The target was a DUF4625 domain-containing protein from a Flavobacteriales bacterium, possibly a single domain of it.

Target sequence: MKKIFFLAPMLIIFSCQVQNEPPIINSVNLTSSNIQKVEGAFLEFNYDFSDDSGLNQFRASILDNFENARFQSAPWNWEKDYDLSGTSSIDTIQVALPYPDLEPGRYELTITVQDINEAETVKKNIFYIYEYE

Starting design, a 74-residue minibinder: GPEEVEAAFKAAGVEPLDLQELKINIRVADSNAKKGNFAKFNKYAQKVLDFAEFLGVPESVVQKAKRLLEEMAQ

Co-folded model of the target and the binder:
């Protein structure tokens, strides 16, 4: 019956210390979610991350996603790690299309942000590659 | 034309993200038919029909889409 009393201090402090808030993805914005398959094209996104404990890295990965990925002949299976530092990071990233070796269709950009305590936050963004005028 | 194929799937209640993917394949197929690349037309037309069946689109709608796609190839 008095267990609650001992748990309450946890709210007070203790706990008291805010321990390990995951990183915040304030935004990830794609310049366009519909990209024409032409030589020199790229996926472009800008991001805004914050974490009071400190940012460590993020991973960007692209898959020809979803249940329909199995219908492609040349999947885009790409990922890259980016170092981060400080408690705030804002930048723009361009990822070149693997022209001509990708299929038109639906794709997914997955952003995984990690802080110095290895807590992670994930955001997914759908985009499309098309090949027509 | 491609608009009629898209309308058939929309009328069948295909969700927006899936409809956009169908639209892309329909229009890639259309573009290749207009260029006379019937190998690529057939590839992307088949992708449309296969994805529609995966989504559970009623067979009558899939057959309508097939007829409309065949008309795009003349």
């Amino acid at each position: 019956m008095k267990k609650i009393f001992f748990l309450a201090p946890m709210l007070i402090i203790f706990s008291c210390q805010v321990q390990n808030e995951p990183p915040i993805i304030n935004s990830v914005n794609l310049t366009s979610s519909n990209i024409q398959k032409v030589e020199g094209a790229f996926l472009e996104f800008n991001y805004d991350f914050s974490d009071d404990s400190g940012l460590n890295q993020f991973r960007a990965s692209i898959l020809d996603n979803f249940e329909n990925a199995r219908f492609q002949s040349a999947p885009w299976n790409w990922e890259k790690d980016y170092d981060l530092s400080g408690t705030s990071s804002i930048d723009t990233i361009q990822v070149a299309l693997p022209y001509p070796d990708l299929e038109p269709g639906r794709y997914e950009l997955t952003i995984t942000v990690q802080d110095i305590n290895e807590a992670e936050t994930v955001k997914k963004n759908i985009f499309y590659i098309y090949e027509y005028e | 034309g491609p608009e009629e194929v898209e309308a058939a799937f929309k009328a069948a209640g295909v969700e927006p993200l899936d409809l956009q993917e169908l639209k892309i394949n329909i229009r890639v197929a259309d573009s290749n038919a207009k260029k006379g690349n019937f190998a690529k037309f057939n590839k992307y037309a088949q992708k449309v029909l296969d994805f529609a069946e995966f989504l559970g689109v009623p067979e009558s709608v899939v057959q309508k889409a097939k007829r409309l796609l065949e008309e795009m190839a003349q």

The site combined target strands, including N34, R106, I126, Y128 and Y130, with loops carrying F71, E103, P104, E131 and Y132. The binder faced it with its second and third helices. All structures and binding outcomes here were computed, and none was measured. Each step mutated the current lead, the best design up to then, and was compared with it.

Step 1 changed K to M at position 47 and F to L at position 54, and predicted binding was greatly reduced. In the third helix, K47 had formed a salt bridge with target E103, while F54 had rested against target E67. The variant could not be placed confidently. Losing the charge, the ring or both may have been responsible.

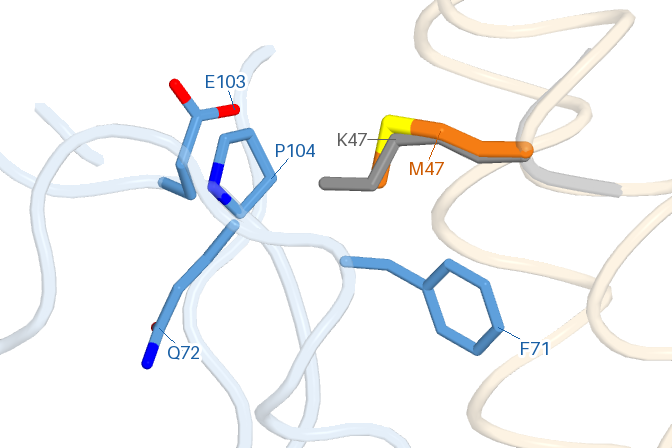
K to M at position 47, overlaid on the earlier pose near target F71 and E103, with the old side chain gray, the new one orange and target residues blue. Here and below, any dashes link polar atoms that lie close in one sampled model; the text follows the consensus of the predictions, so the two can differ.

Step 2, V to E at position 28, improved predicted binding and became the current lead. In the second helix, valine had packed against target P104 and E131. Glutamate kept that packing, reached Y132 and hydrogen-bonded to the backbone of E131 and Y132. These bonds apparently outweighed the like charge of E131 nearby.

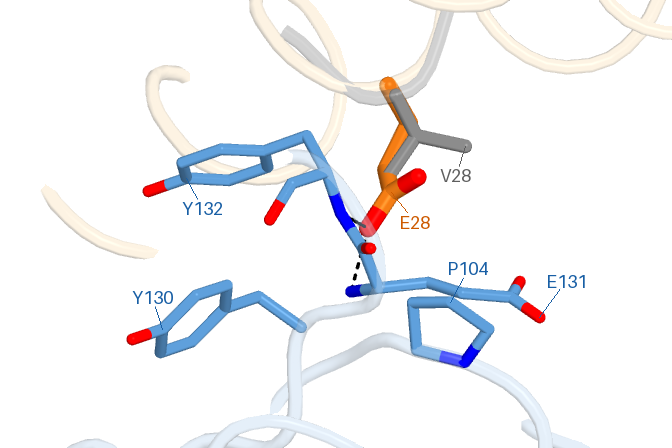
V to E at position 28, with target P104, E131 and Y132.

Step 3 paired L to F at position 17 with D to S at position 50, which reduced predicted binding. Phenylalanine retained the leucine's contact with target I126 and backbone hydrogen bond to Y128, but not its packing on R106. Serine gave up the aspartate's contact with target F71. Either loss could have mattered.

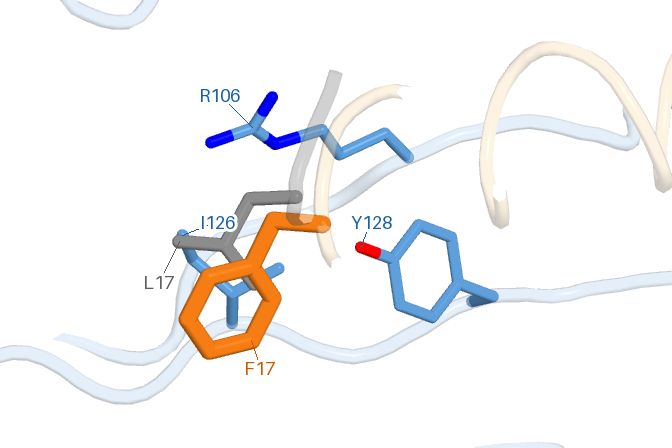
L to F at position 17, with target R106, I126 and Y128.

With L to W at position 17 and E to K at position 28, step 4 sharply reduced predicted binding. No reliable pose emerged. Tryptophan may have been too bulky for the leucine's place by target R106 and I126, and lysine could not accept backbone hydrogen bonds from target E131 and Y132 as glutamate could.

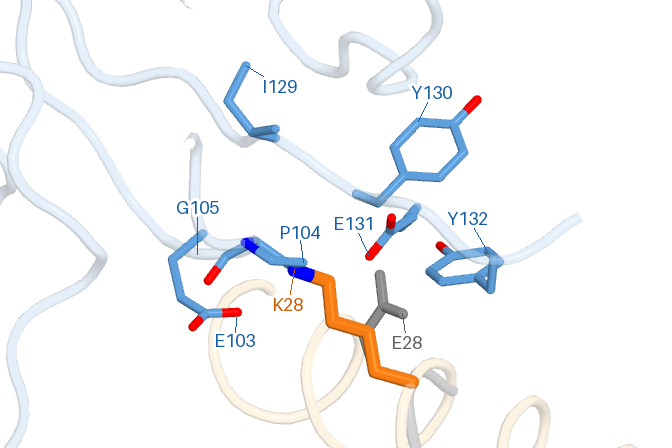
E to K at position 28, overlaid on the earlier pose near target P104, E131 and Y132.

In step 5, L to D at position 17 and D to E at position 18 left predicted binding much reduced. D17 kept the backbone bond to target Y128 but lost the packing on R106 and I126, a poor trade for a nonpolar side chain. E18 only grazed target R106, where D18 had made a salt bridge. Binder D50 also left target F71.

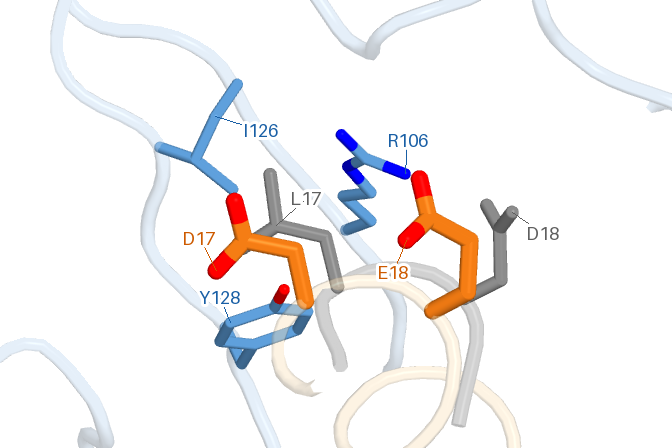
L to D at position 17 and D to E at position 18, with target R106, I126 and Y128.

Step 6 combined Q to Y at position 20 with I to A at position 24, and predicted binding was greatly reduced. Q20 had hydrogen-bonded to target N34 and leaned on Y128, while I24 had nestled among target P104, Y128 and Y130. The variant had no dependable pose, perhaps because alanine underfilled that patch or tyrosine crowded its neighbours.

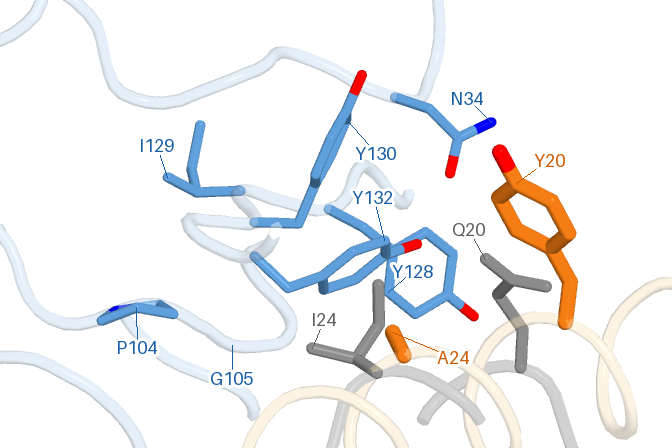
Q to Y at position 20 and I to A at position 24, with target N34, P104, Y128 and Y130.

Step 7, K to N at position 43, reduced predicted binding. This third-helix lysine had formed a salt bridge with target E103. The shorter, neutral asparagine made no lasting contact, suggesting that the charge pair was useful.

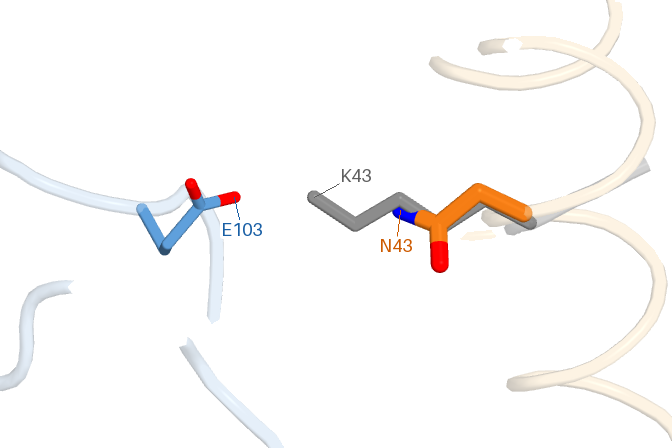
K to N at position 43, with target E103.

Step 8 tried K to E at position 43, and predicted binding was strongly reduced, with no confident placement. Beyond removing the salt bridge, this would have set an acid opposite target E103. Repulsion could explain why it fared worse than asparagine.

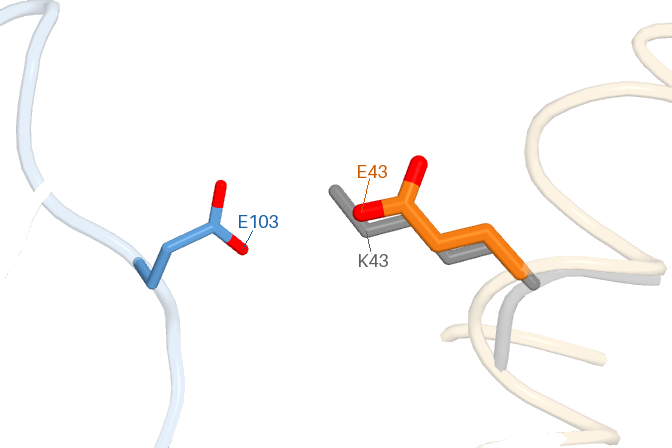
K to E at position 43, with target E103.

R to T at position 27, in step 9, greatly reduced predicted binding. Threonine still touched target Y132, as arginine had, but binder S31, a helical turn away, lost its contact with that residue. The long arginine may have helped hold the tyrosine against the helix, though the contacts only partly explained so large a drop.

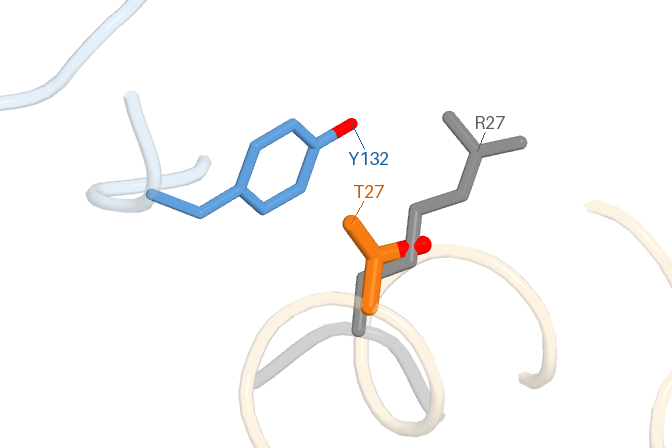
R to T at position 27, with target Y132.

Step 10 made E to P at position 28. Predicted binding was much reduced, and the pose was uncertain. Proline could not reproduce the glutamate's hydrogen bonds to the backbone of target E131 and Y132, and it probably distorted the second helix too.

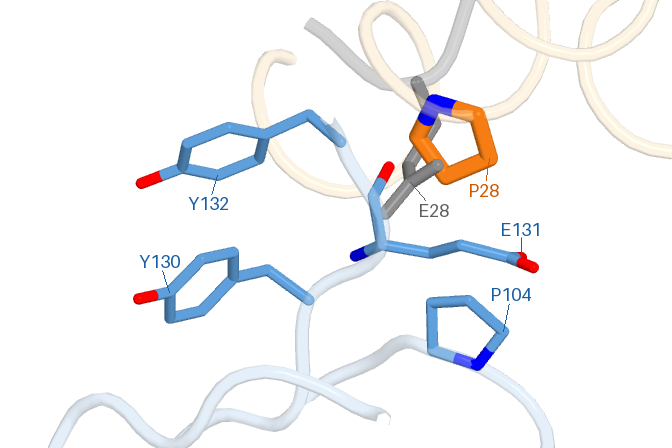
E to P at position 28, with target P104, E131 and Y132.

For step 11, F to D at position 51, predicted binding was reduced. The phenylalanine had made no steady target contact, aspartate merely brushed target F71, and binder F54 gained packing on target E67. These contacts did not explain the result, although the ring may have supported the binder's own fold.

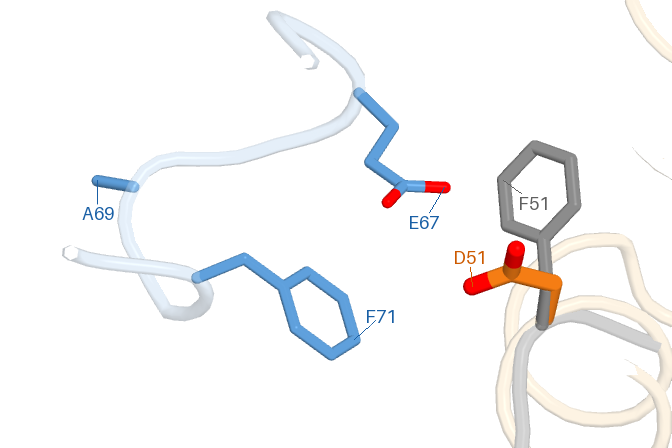
F to D at position 51, near target E67, A69 and F71.

Step 12, I to S at position 24, severely reduced predicted binding and gave no trustworthy pose. A small polar side chain was probably unable to replace isoleucine against the rings of target P104, Y128 and Y130. This fitted the alanine variant of step 6, and here position 24 was changed alone.

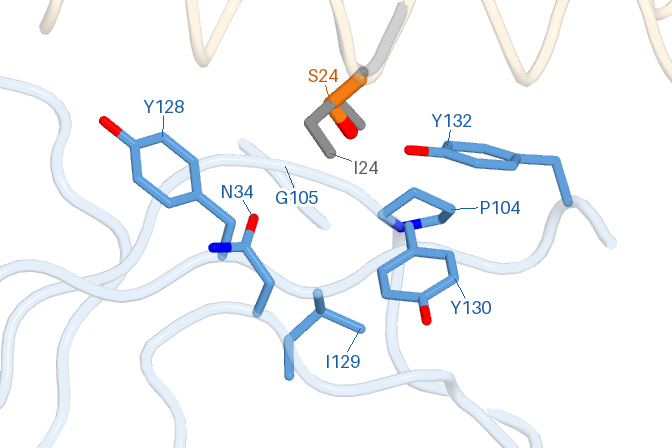
I to S at position 24, overlaid on the earlier pose near target P104, Y128 and Y130.

Step 13 brought N to Y at position 25 together with K to R at position 47, and predicted binding improved. Tyrosine packed on target G105, where asparagine had made no steady contact. In the current lead, K47 had only skimmed target F71, Q72 and E103. Arginine, with its longer reach and broad charged tip, formed a salt bridge with E103, packed on F71 and hydrogen-bonded to the F71 backbone. Neither mutation could be credited separately, and both were carried into the new lead.

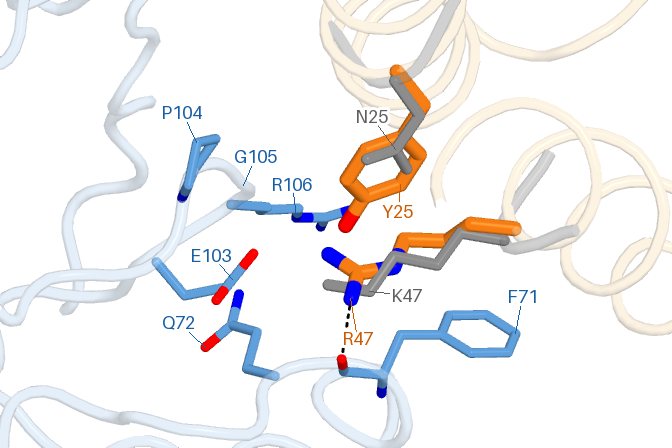
N to Y at position 25 and K to R at position 47, with target F71, E103 and G105.

Step 14, A to E at position 39, left predicted binding essentially unchanged. Neither side chain engaged the target from this third-helix position. Binder L17 gained packing on target R106, and binder F51 on target N68, without clear benefit, so the current lead stayed.

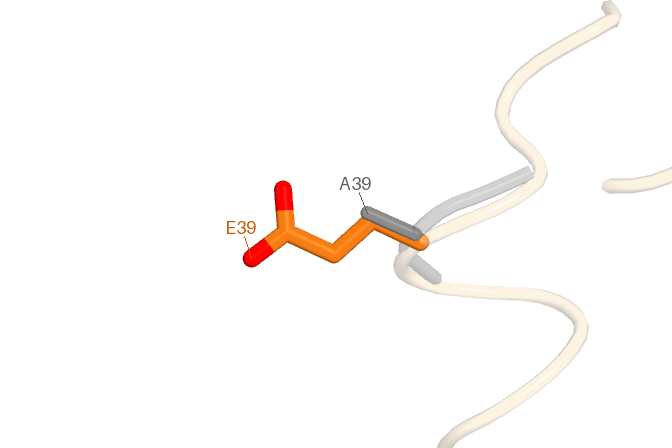
A to E at position 39, with no target residue close enough to draw.

In step 15, E to K at position 21 and E to S at position 28 greatly reduced predicted binding. K21 hydrogen-bonded to the backbone of target N65 and still packed on R106, but like charges replaced the E21 salt bridge to R106. S28 lost the backbone bonds to target E131 and Y132. Binder F54 gained contact with target F71, while binder Y25, S31 and R47 lost packing.

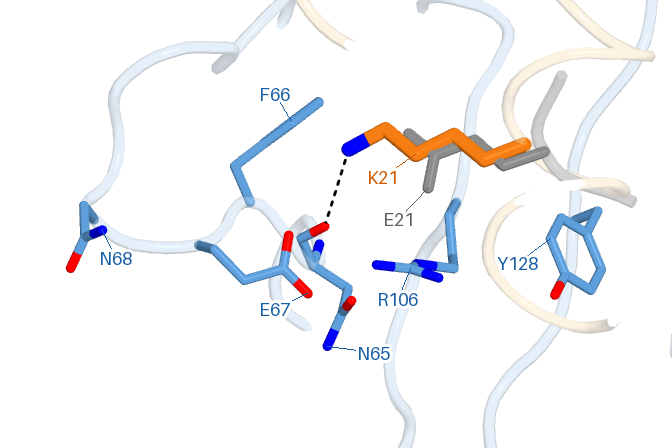
E to K at position 21, with target N65 and R106.

Step 16 made E to R at position 21 alone, and predicted binding was sharply reduced. Arginine bonded to the backbone of target N65 and packed on F66 and R106, but set a positive charge beside R106 in place of the salt bridge. Contact with target R70 shifted from binder F54 to D50. The new contacts apparently could not replace the charge pair.

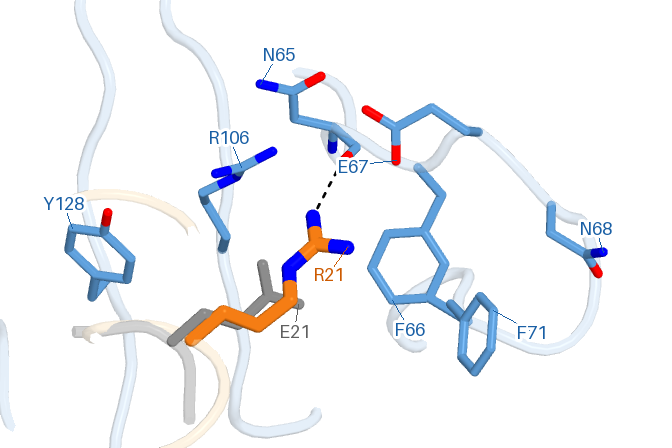
E to R at position 21, with target N65, F66 and R106.

After G to Q at position 1, in step 17, predicted binding was about the same. Neither residue made steady target contact from the binder's N-terminal loop, and the mutation was not kept.

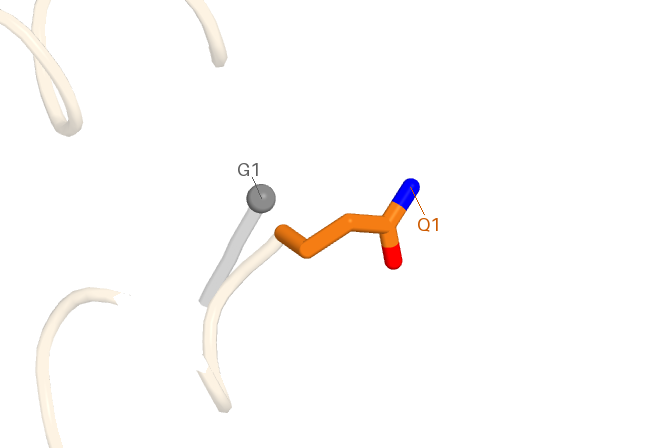
G to Q at position 1, with no target residue close enough to draw.

Step 18, E to F at position 21, strongly reduced predicted binding. The ring packed on target F66 and R106 but could form no salt bridge. Binder Y25 gained contacts with target P104 and binder F54 with target F71, while binder L17 lost target I126. Since a neutral residue also fared badly, the missing acid seemed the common problem at position 21.

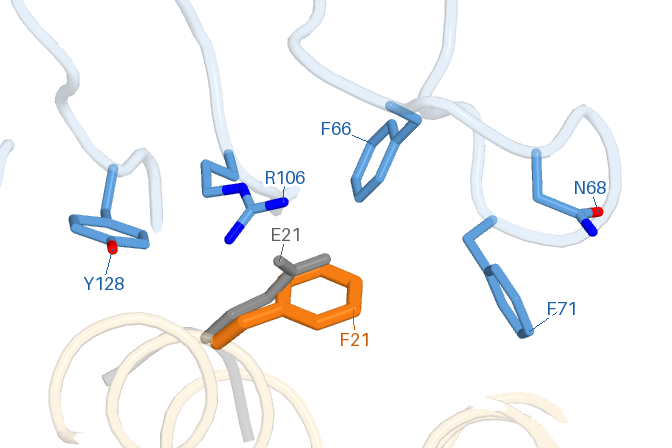
E to F at position 21, with target F66 and R106.

The best design was that of step 13, carrying N to Y at position 25, V to E at position 28 and K to R at position 47. Its predicted binding was greatly improved over the start, and its modelled interface was confident.

Final sequence: GPEEVEAAFKAAGVEPLDLQELKIYIREADSNAKKGNFAKFNKYAQRVLDFAEFLGVPESVVQKAKRLLEEMAQ

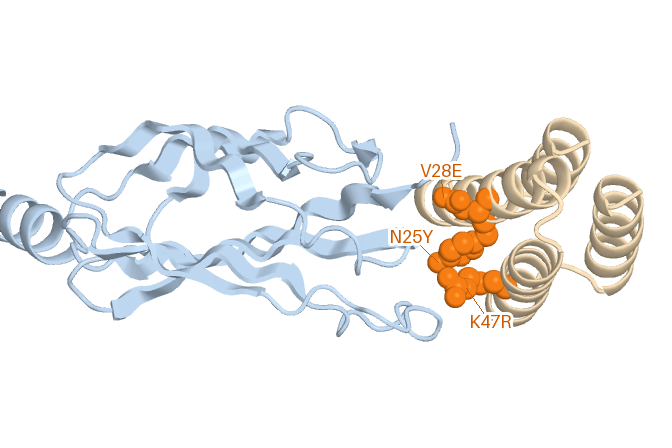
The final complex, with the target pale blue, the binder pale orange and side chains that differ from the start as orange spheres.

The predictions favored a nonpolar centre flanked by matched charges. The centre was isoleucine at binder position 24, against target P104, Y128 and Y130. Target R106 called for an acid at position 21, and target E103 for a base at 43. Glutamate at 28 suited the backbone of target E131 and Y132, while the long arginine at 27 and the ring at 51 were worth keeping. Tyrosine at 25 and arginine at 47 were favored as a pair. Binder L17, D18 and Q20 also lined the interface, but were only changed alongside other residues. The choices to avoid were small residues at 24, basic or aromatic residues at 21, an acid at 43 or 51, threonine at 27 and proline at 28.